The binder covered a patch of a DUF2384 domain-containing protein from Alphaproteobacteria where helices and loops present aromatic and aliphatic side chains next to charged ones. It was a 79-residue minibinder that met this surface with its first two helices.

Target sequence: MTGFAVVADVLGLPAREPASRSAFGLLSSIEAGLPVKALDRMALLLAPDDTQFKYRLVPKATYERRKSKHRLSSDEGIRLARLARVWGLALDLWQTEAEARDFLFRPHAMLEDRRPIDVVIQSEIGGELVLDILGSLKYGTAA

Starting binder: SEEEKQAILEALQKLYKLLRDFKQYVLDRLEEAEAALAAAGGEDEEIKGRISRGKNPLEKARHGMKVTKEAYKLVLAAN

Predicted structure:
């Protein structure tokens, strides 16, 4: 399964081949605006006990404006897709949602005692670092 | 060039250190789970599951560190 198909699955996007399962299909979906439901779904996967968590991804006032159109902005979609990729890789590594969350929400020495979830949300460069680490565990180091 | 060789060596060293830190995270979680299992008298299936599932990320980290170290040696020896 390609990394783009994993993102589409995590976000609950329609399983319409080939539009949502390829790199260009996902890009097109982001440019058209990912559904607000994808944000709701991602927040529930990451933090099921925190009803305010979604507002770290899209501020509350902005979220309320997005609900009337049912679509996220392209920038919001890009960030959401990156977070979905991180989740998919963490879930693949730890094999349960609880242990994947534990990894994401605990401080790590490799991230200067920051939590992976905070690094990914707060910094594009930091998010790429977390993806590189997880990808090396799955793809680059298994060679 | 020597500059390109040095850049590759630095990238491999950085990756090795990140994987080592990740491995230590996994080992720390396994140590905590084994202590919790002992405190539960060895009879907690959820904790046993956590210990068993930690083997996968641990093996991936160990393998990755080995491969990265061998790549480092090969690049270093290329001159």
């Amino acid at each position: 399964m390609t990394g783009f198909a994993v993102v589409a699955d995590v976000l609950g996007l329609p399983a319409r081949e080939p539009a949502s399962r390829s790199a260009f299909g996902l890009l097109s979906s982001i440019e058209a605006g990912l559904p607000v439901k994808a944000l709701d779904r991602m927040a529930l996967l990451l933090a099921p006990d925190d009803t305010q968590f979604k507002y770290r991804l899209v501020p509350k006032a902005t979220y309320e404006r997005r609900k009337s159109k049912h679509r996220l902005s392209s920038d919001e979609g890009i960030r959401l897709a990156r977070l979905a990729r991180v989740w998919g890789l963490a879930l693949d590594l730890w094999q349960t949602e609880a242990e994947a969350r534990d990894f994401l929400f605990r401080p790590h020495a490799m991230l200067e005692d920051r939590r992976p979830i905070d690094v990914v949300i707060q910094s594009e460069i930091g998010g790429e670092l977390v993806l590189d680490i997880l990808g090396s565990l799955k793809y680059g180091t298994a060679a | 060039s020597e500059e390109e060789k040095q850049a590759i060596l630095e990238a491999l060293q950085k990756l090795y250190k990140l994987l080592r830190d990740f491995k230590q995270y996994v080992l720390d979680r396994l140590e905590e789970a084994e202590a919790a299992l002992a405190a539960a008298g060895g009879e907690d299936e959820e904790i046993k599951g956590r210990i068993s599932r930690g083997k996968n990320p641990l093996e991936k980290a160990r393998h990755g560190m080995k491969v990265t170290k061998e790549a480092y040696k090969l690049v270093l020896a290329a001159n």

All structures and binding outcomes here come from prediction, and none has been checked by experiment. The target's patch included Leu93, Trp94, Phe103, Met110 and Leu137, along with the charged Glu99, Asp102 and Arg106. Throughout, residues numbered 93 or higher are the target's, and lower numbers are the binder's. Each mutant was built on the best design so far and compared with it.

## Mutant 1: Y25H

Tyr25, in helix 1, lay against the target's Trp94, Phe103, Arg106 and His108. Histidine in its place was predicted to impair binding severely. No reliable bound arrangement emerged, so there were no new contacts to read. The smaller, more polar ring may have filled this largely aromatic site poorly.

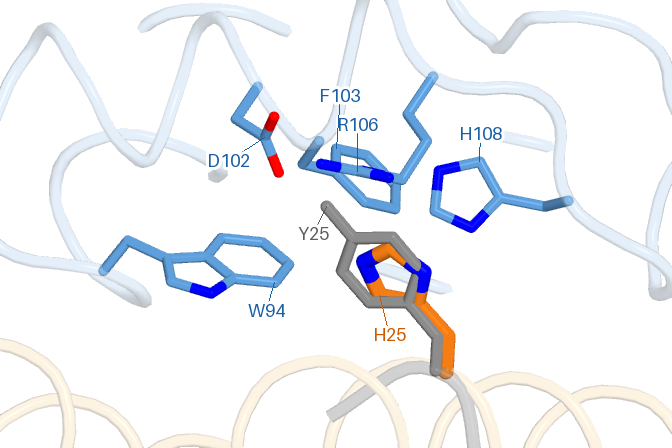
Y25H near Trp94, Phe103, Arg106 and His108, with the old side chain in gray, the new one in orange and target residues in blue. The close-ups each come from a single predicted structure, whose polar contacts are dashed; the text follows the consensus of the predictions, so the two can differ.

## Mutant 2: Y25N

The same tyrosine, with the same neighbors, became asparagine. This mutant was predicted to bind far more weakly, and it too could not be placed on the target with confidence. Both replacements probably offered too little nonpolar surface, so Tyr25 stayed.

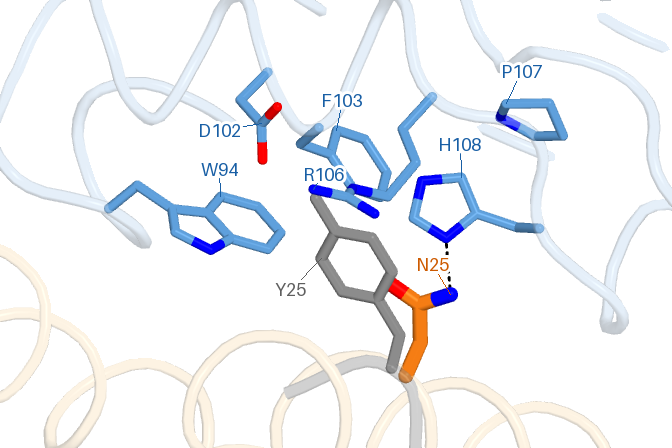
Y25N with target residues Trp94, Phe103, Arg106 and His108.

## Mutant 3: G54L

Gly54, in helix 2, had no consistent contact with the target. Leucine was predicted to improve binding greatly, and the substitution was kept. The new side chain rested on Trp94. It probably covered more of the indole ring, and it may also have steadied the helix, since glycine is a poor helix former.

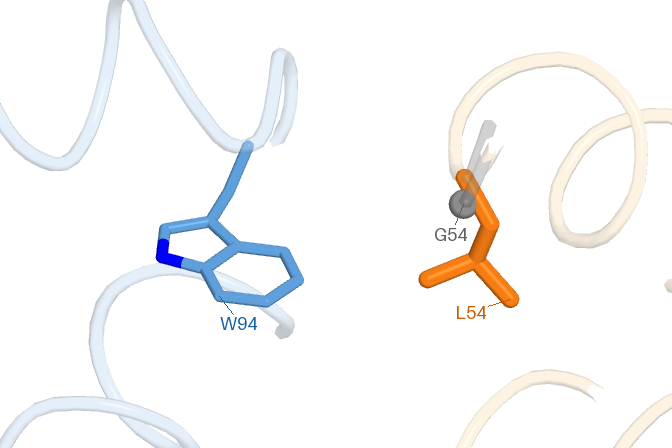
G54L beside the target's Trp94.

## Mutant 4: I8T/R62E

Neither Ile8 in helix 1 nor Arg62 in helix 2 touched the target steadily. Together, the substitutions were expected to help, and both were carried forward. Thr8 and Glu62 also stayed clear of the target, while Arg53 lost a contact with Gln95. The contacts did not explain the gain, and neither substitution could be credited alone.

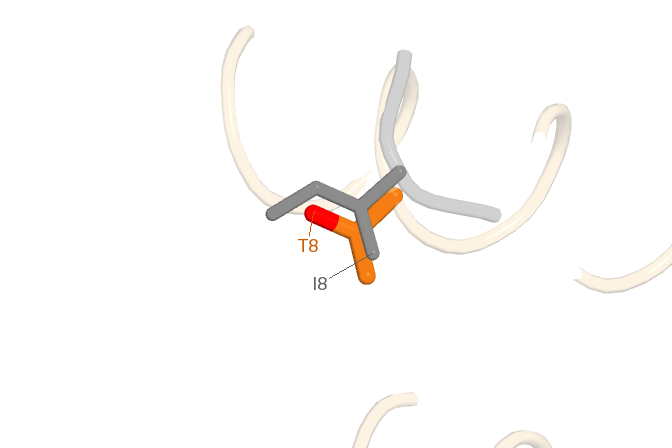
I8T, with no target residue close enough to be drawn.

## Mutant 5: P57K

Pro57, in helix 2, sat against Leu93 and Trp94. Lysine was predicted to be advantageous, making this the best design so far. Lys57 retained those contacts and added hydrogen bonds to Gln95 and the Leu93 backbone. The binder also shifted: Leu15 reached Ser136 and Tyr139, and Leu19 moved from Leu137 to Gly140. Phe22 left Met110, and Asn56 gave up its bond to the Leu93 backbone. The benefit may have come from the new seating, from removing a helical proline, or from a side chain long enough to both pack and hydrogen bond.

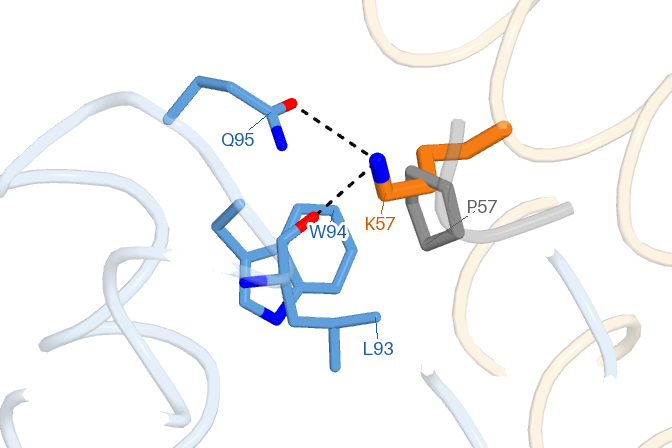
P57K with target residues Leu93, Trp94 and Gln95.

## Mutant 6: F22I/R29L

In helix 1, Phe22 nestled among Leu93, Trp94, Phe103, Leu137 and Thr141, while Arg29 lay against the similarly charged Arg106. The pair of substitutions was predicted to be highly damaging. Ile22 reached only Trp94, Met110 and Leu137, and Leu29 just grazed Asp102 and Arg106. Helix 2 lost contacts with Trp94, Gln95 and Glu99. Any relief of charge repulsion was apparently outweighed, perhaps by a poor fit of beta-branched isoleucine, though either substitution could have been responsible.

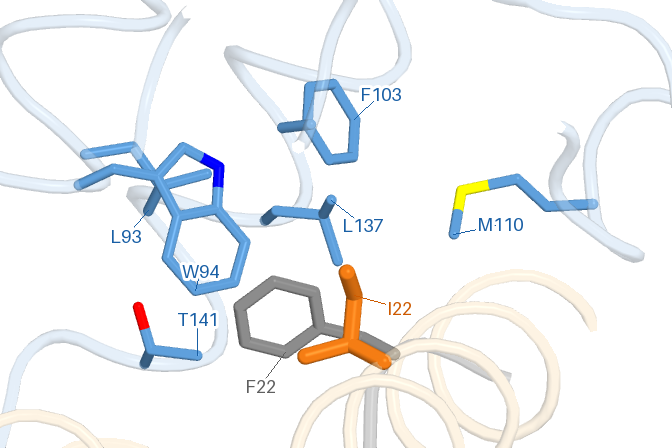
F22I with target residues Leu93, Trp94, Phe103, Met110, Leu137 and Thr141.

## Mutant 7: L54H

Leu54, which rested on Trp94, became histidine. The change was predicted to be tolerated but brought no gain, so leucine stayed. His54 leaned on Glu99 instead, Tyr25 gained a hydrogen bond to the Asp102 backbone, and Lys57 lost its packing with Leu93. The advantage over glycine may therefore lie in having a substantial side chain here, more than in touching Trp94 specifically.

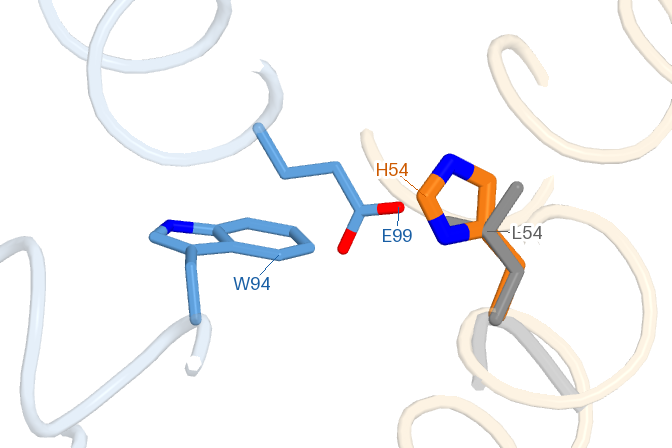
L54H between the target's Trp94 and Glu99.

## Mutant 8: V26A

Val26, in helix 1, only brushed Trp94. Alanine left predicted binding essentially unchanged and was not adopted. It made no steady target contact, and again Tyr25 bonded to the Asp102 backbone while Lys57 packed less against Leu93. The valine's light contact had probably contributed little.

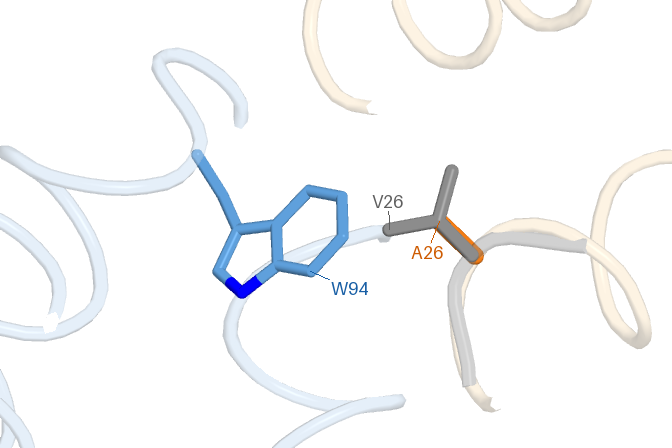
V26A near the target's Trp94.

## Mutant 9: K57H

Lys57 lay along Leu93 and Trp94 and hydrogen bonded to Gln95 and the Leu93 backbone. With histidine there, the binder was predicted to bind about as tightly, and lysine was retained. His57 touched only Trp94, while Phe22 lost Phe103 and Leu54 lost Trp94. The lysine's hydrogen bonds thus seemed dispensable, perhaps because a ring against the tryptophan could compensate.

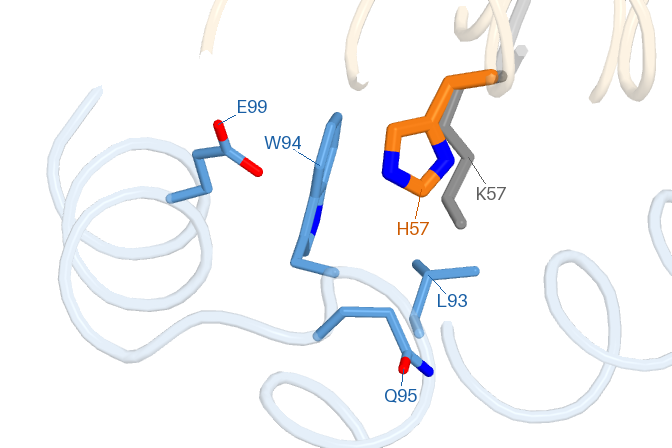
K57H with target residues Leu93, Trp94, Gln95 and Glu99.

## Mutant 10: A61N

Ala61, in helix 2, was in marginal contact with Thr141. Asparagine was expected neither to help nor to hurt, and it was not kept. Asn61 met Thr141 more fully and Phe22 regained Met110, but Lys57 lost its Leu93 packing and its bond to Gln95. These changes may have canceled out.

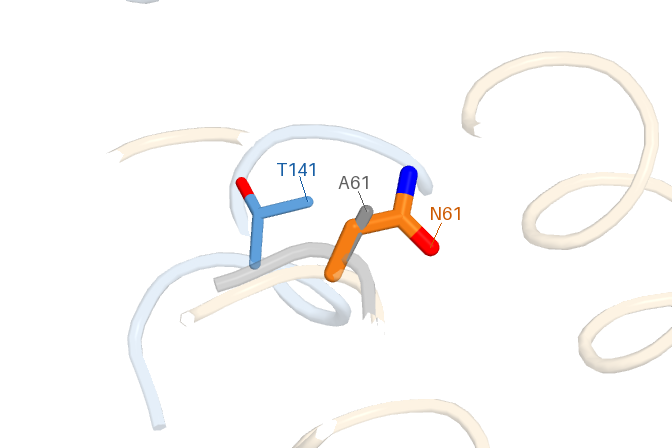
A61N beside the target's Thr141.

## Mutant 11: D21W/R53H

Asp21, in helix 1, touched Ala109 and Met110. Arg53, in helix 2, lay against Thr96 and formed a salt bridge with Glu99. The double mutant was predicted to be neutral, so the best design so far stood. Trp21 spread over Phe103, His108 and Met110, His53 bonded to the Trp94 backbone, and Arg50 picked up a salt bridge to Glu99. However, Phe22 lost Phe103, Tyr25 lost a hydrogen bond to that residue's backbone, and Leu54 left Trp94. The bulky tryptophan may have displaced existing contacts as much as it added new ones.

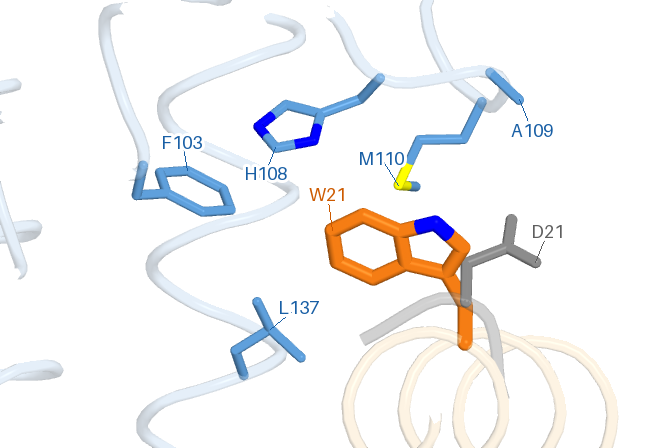
D21W with target residues Phe103, His108, Ala109 and Met110.

## Mutant 12: L15K

Leu15, in helix 1, rested against Ser136 and Tyr139. Lysine made no real difference to predicted binding, and leucine remained. Lys15 merely skimmed Tyr139 and Gly140, and both the Arg53 packing with Glu99 and the Lys57 bond to Gln95 were lost. This edge of the interface was probably exposed enough to accept a charge.

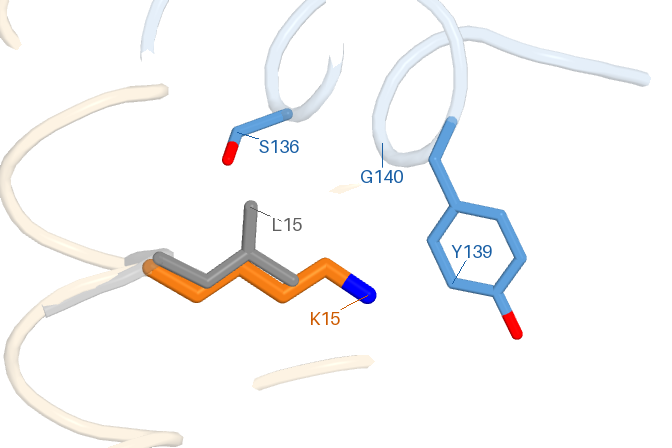
L15K near the target's Ser136, Tyr139 and Gly140.

## Mutant 13: L15Q/K57H

This mutant replaced both Leu15, next to Ser136 and Tyr139, and Lys57, next to Leu93, Trp94 and Gln95. The combination was predicted to be tolerated, without an advantage that would carry it forward. Gln15 hydrogen bonded to the Ser136 backbone, His57 again touched only Trp94, and Leu54 lost that tryptophan. Since K57H alone had been neutral, position 15 again appeared to accept a long polar side chain.

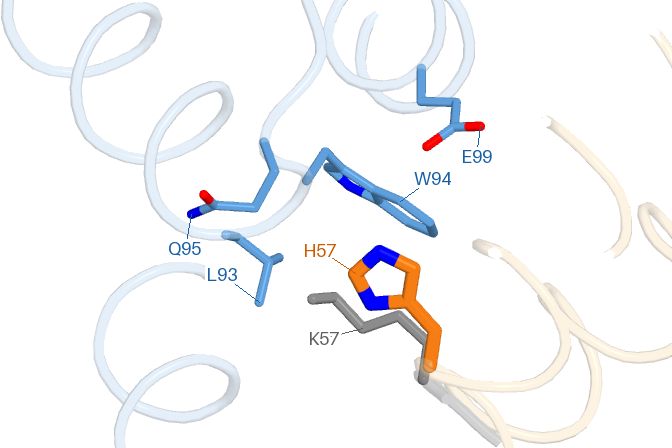
K57H, in the double mutant, with target residues Leu93, Trp94, Gln95 and Glu99.

## Mutant 14: R53H

Arg53, which touched Thr96 and paired with Glu99, was now changed on its own. Predicted binding held level, and arginine stayed. His53 lay against Glu99 and hydrogen bonded to it and to the Trp94 backbone, while Lys57 lost its Leu93 packing. These bonds plausibly stood in for the salt bridge.

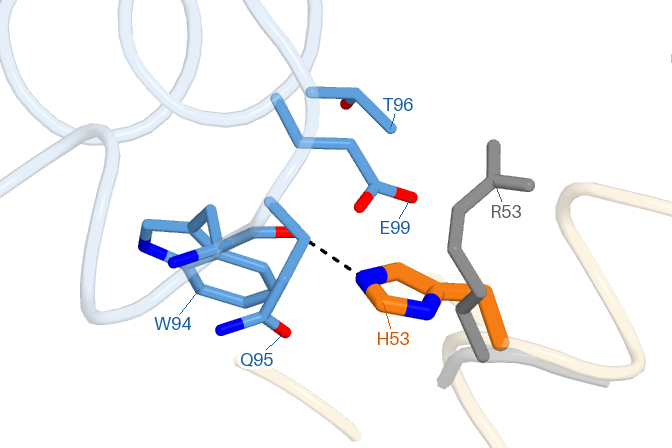
R53H with target residues Trp94, Gln95, Thr96 and Glu99.

## Mutant 15: L19A/E32Q

Toward opposite ends of the helix 1 contact surface, Leu19 covered Gly140 and Glu32 formed a salt bridge with Arg106. Changing both was expected to hurt considerably. Ala19 made no steady contact, and Gln32 held Arg106 by a hydrogen bond only. Leu15 came away from Ser136 and Tyr139, and Arg53 from Thr96, although Arg29 gained a salt bridge with Asp102. Lost packing, weaker charge pairing or both could account for the result.

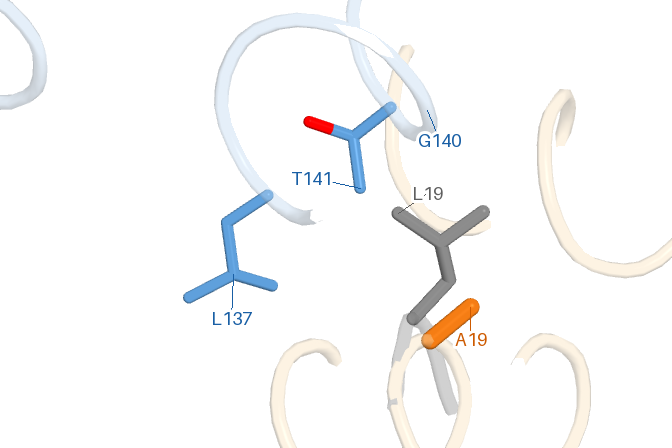
L19A near the target's Leu137, Gly140 and Thr141.

## Mutant 16: R50K

Arg50, in helix 2, formed a salt bridge with Asp102. Lysine was predicted to serve about equally well and was not taken forward. It preserved the bridge and lay against Glu99, where Arg53 lost its packing. The positive charge may have mattered more than the group carrying it.

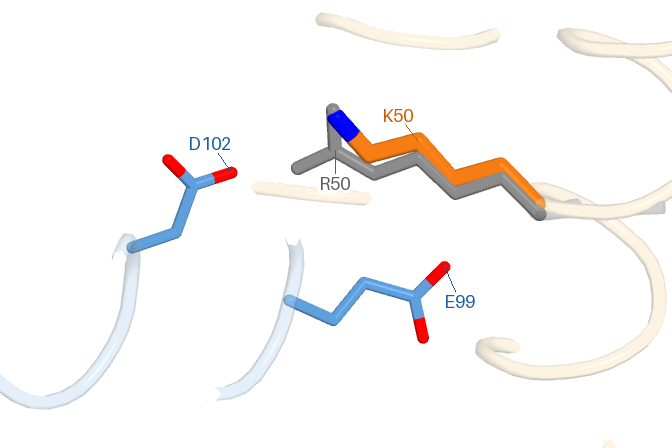
R50K with the target's Glu99 and Asp102.

## Mutant 17: F22L

Phe22, surrounded by Leu93, Trp94, Phe103, Leu137 and Thr141, became leucine. The substitution was predicted to be tolerated, with no gain, so phenylalanine stayed. Leu22 touched only Trp94 and Leu137, Leu54 lost Trp94, and Lys57 lost its Leu93 packing and Gln95 bond. An aromatic ring was apparently not essential. The earlier F22I/R29L result may instead have reflected isoleucine's shape or the loss of Arg29.

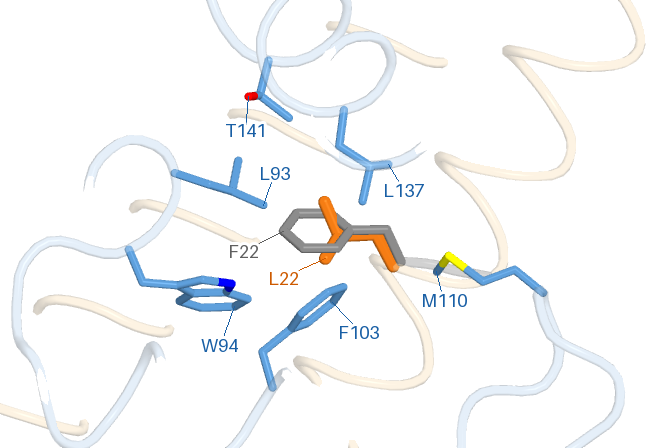
F22L with target residues Leu93, Trp94, Phe103, Leu137 and Thr141.

## Mutant 18: K57N

Lys57, with its contacts to Leu93, Trp94 and Gln95, became asparagine. This mutant was predicted to bind much more weakly. Asn57 kept the Leu93 and Trp94 contacts, including the backbone hydrogen bond, but not the bond to Gln95. Leu15 left Ser136 and Tyr139, Leu19 returned from Gly140 to Leu137, Phe22 regained Met110, and His63 touched Thr141. Histidine had also lacked the Gln95 bond without penalty, so the likelier cause was a return toward the seating seen with proline, another small side chain.

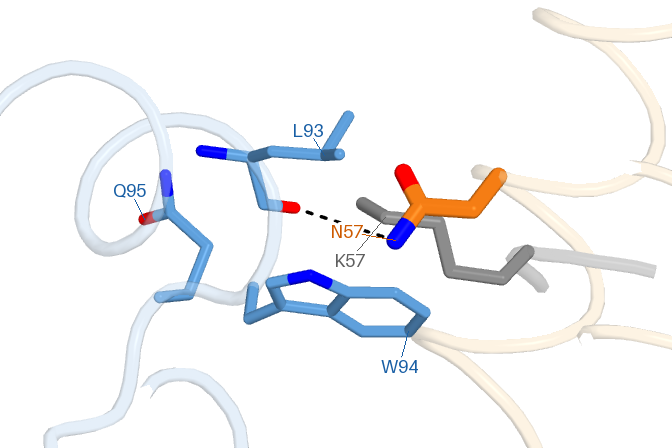
K57N with target residues Leu93, Trp94 and Gln95.

## What the target wants

The best design overall was mutant 5, carrying I8T/G54L/P57K/R62E, and it was predicted to bind far more tightly than the start, with a confidently modelled interface.

Final binder: SEEEKQATLEALQKLYKLLRDFKQYVLDRLEEAEAALAAAGGEDEEIKGRISRLKNKLEKAEHGMKVTKEAYKLVLAAN

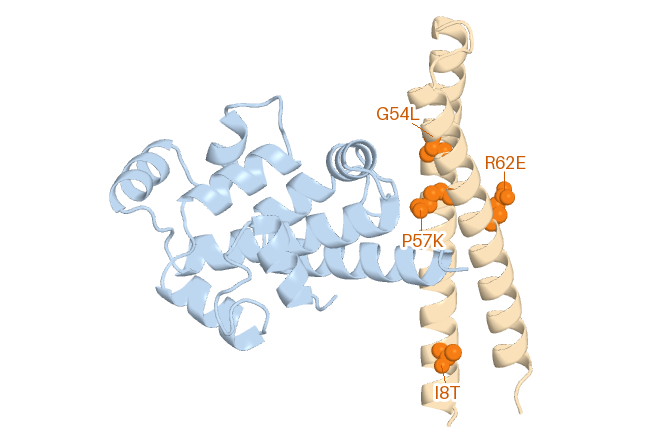
The final complex, with the target in pale blue, the binder in pale orange and the side chains that differ from the start as orange spheres.

The predictions favored surrounding the target's Trp94 with substantial side chains from both helices. Position 25 was best left as tyrosine, reaching Phe103, Arg106 and His108 as well, while position 22 accepted phenylalanine or leucine. In helix 2, leucine or histidine suited position 54, and lysine or histidine suited position 57. Around this core, the modelled interface accommodated arginine or lysine at 50 facing Asp102, and arginine or histidine at 53 facing Glu99. Positions 15, 21, 26 and 61 accepted the replacements tried, without predicted benefit.

The predictions argued against histidine or asparagine at 25, glycine at 54, and proline or asparagine at 57. They also disfavored F22I/R29L and L19A/E32Q. Because those were tested only as pairs, the cautious choice is to keep Leu19, Arg29 and Glu32 and to avoid isoleucine at 22.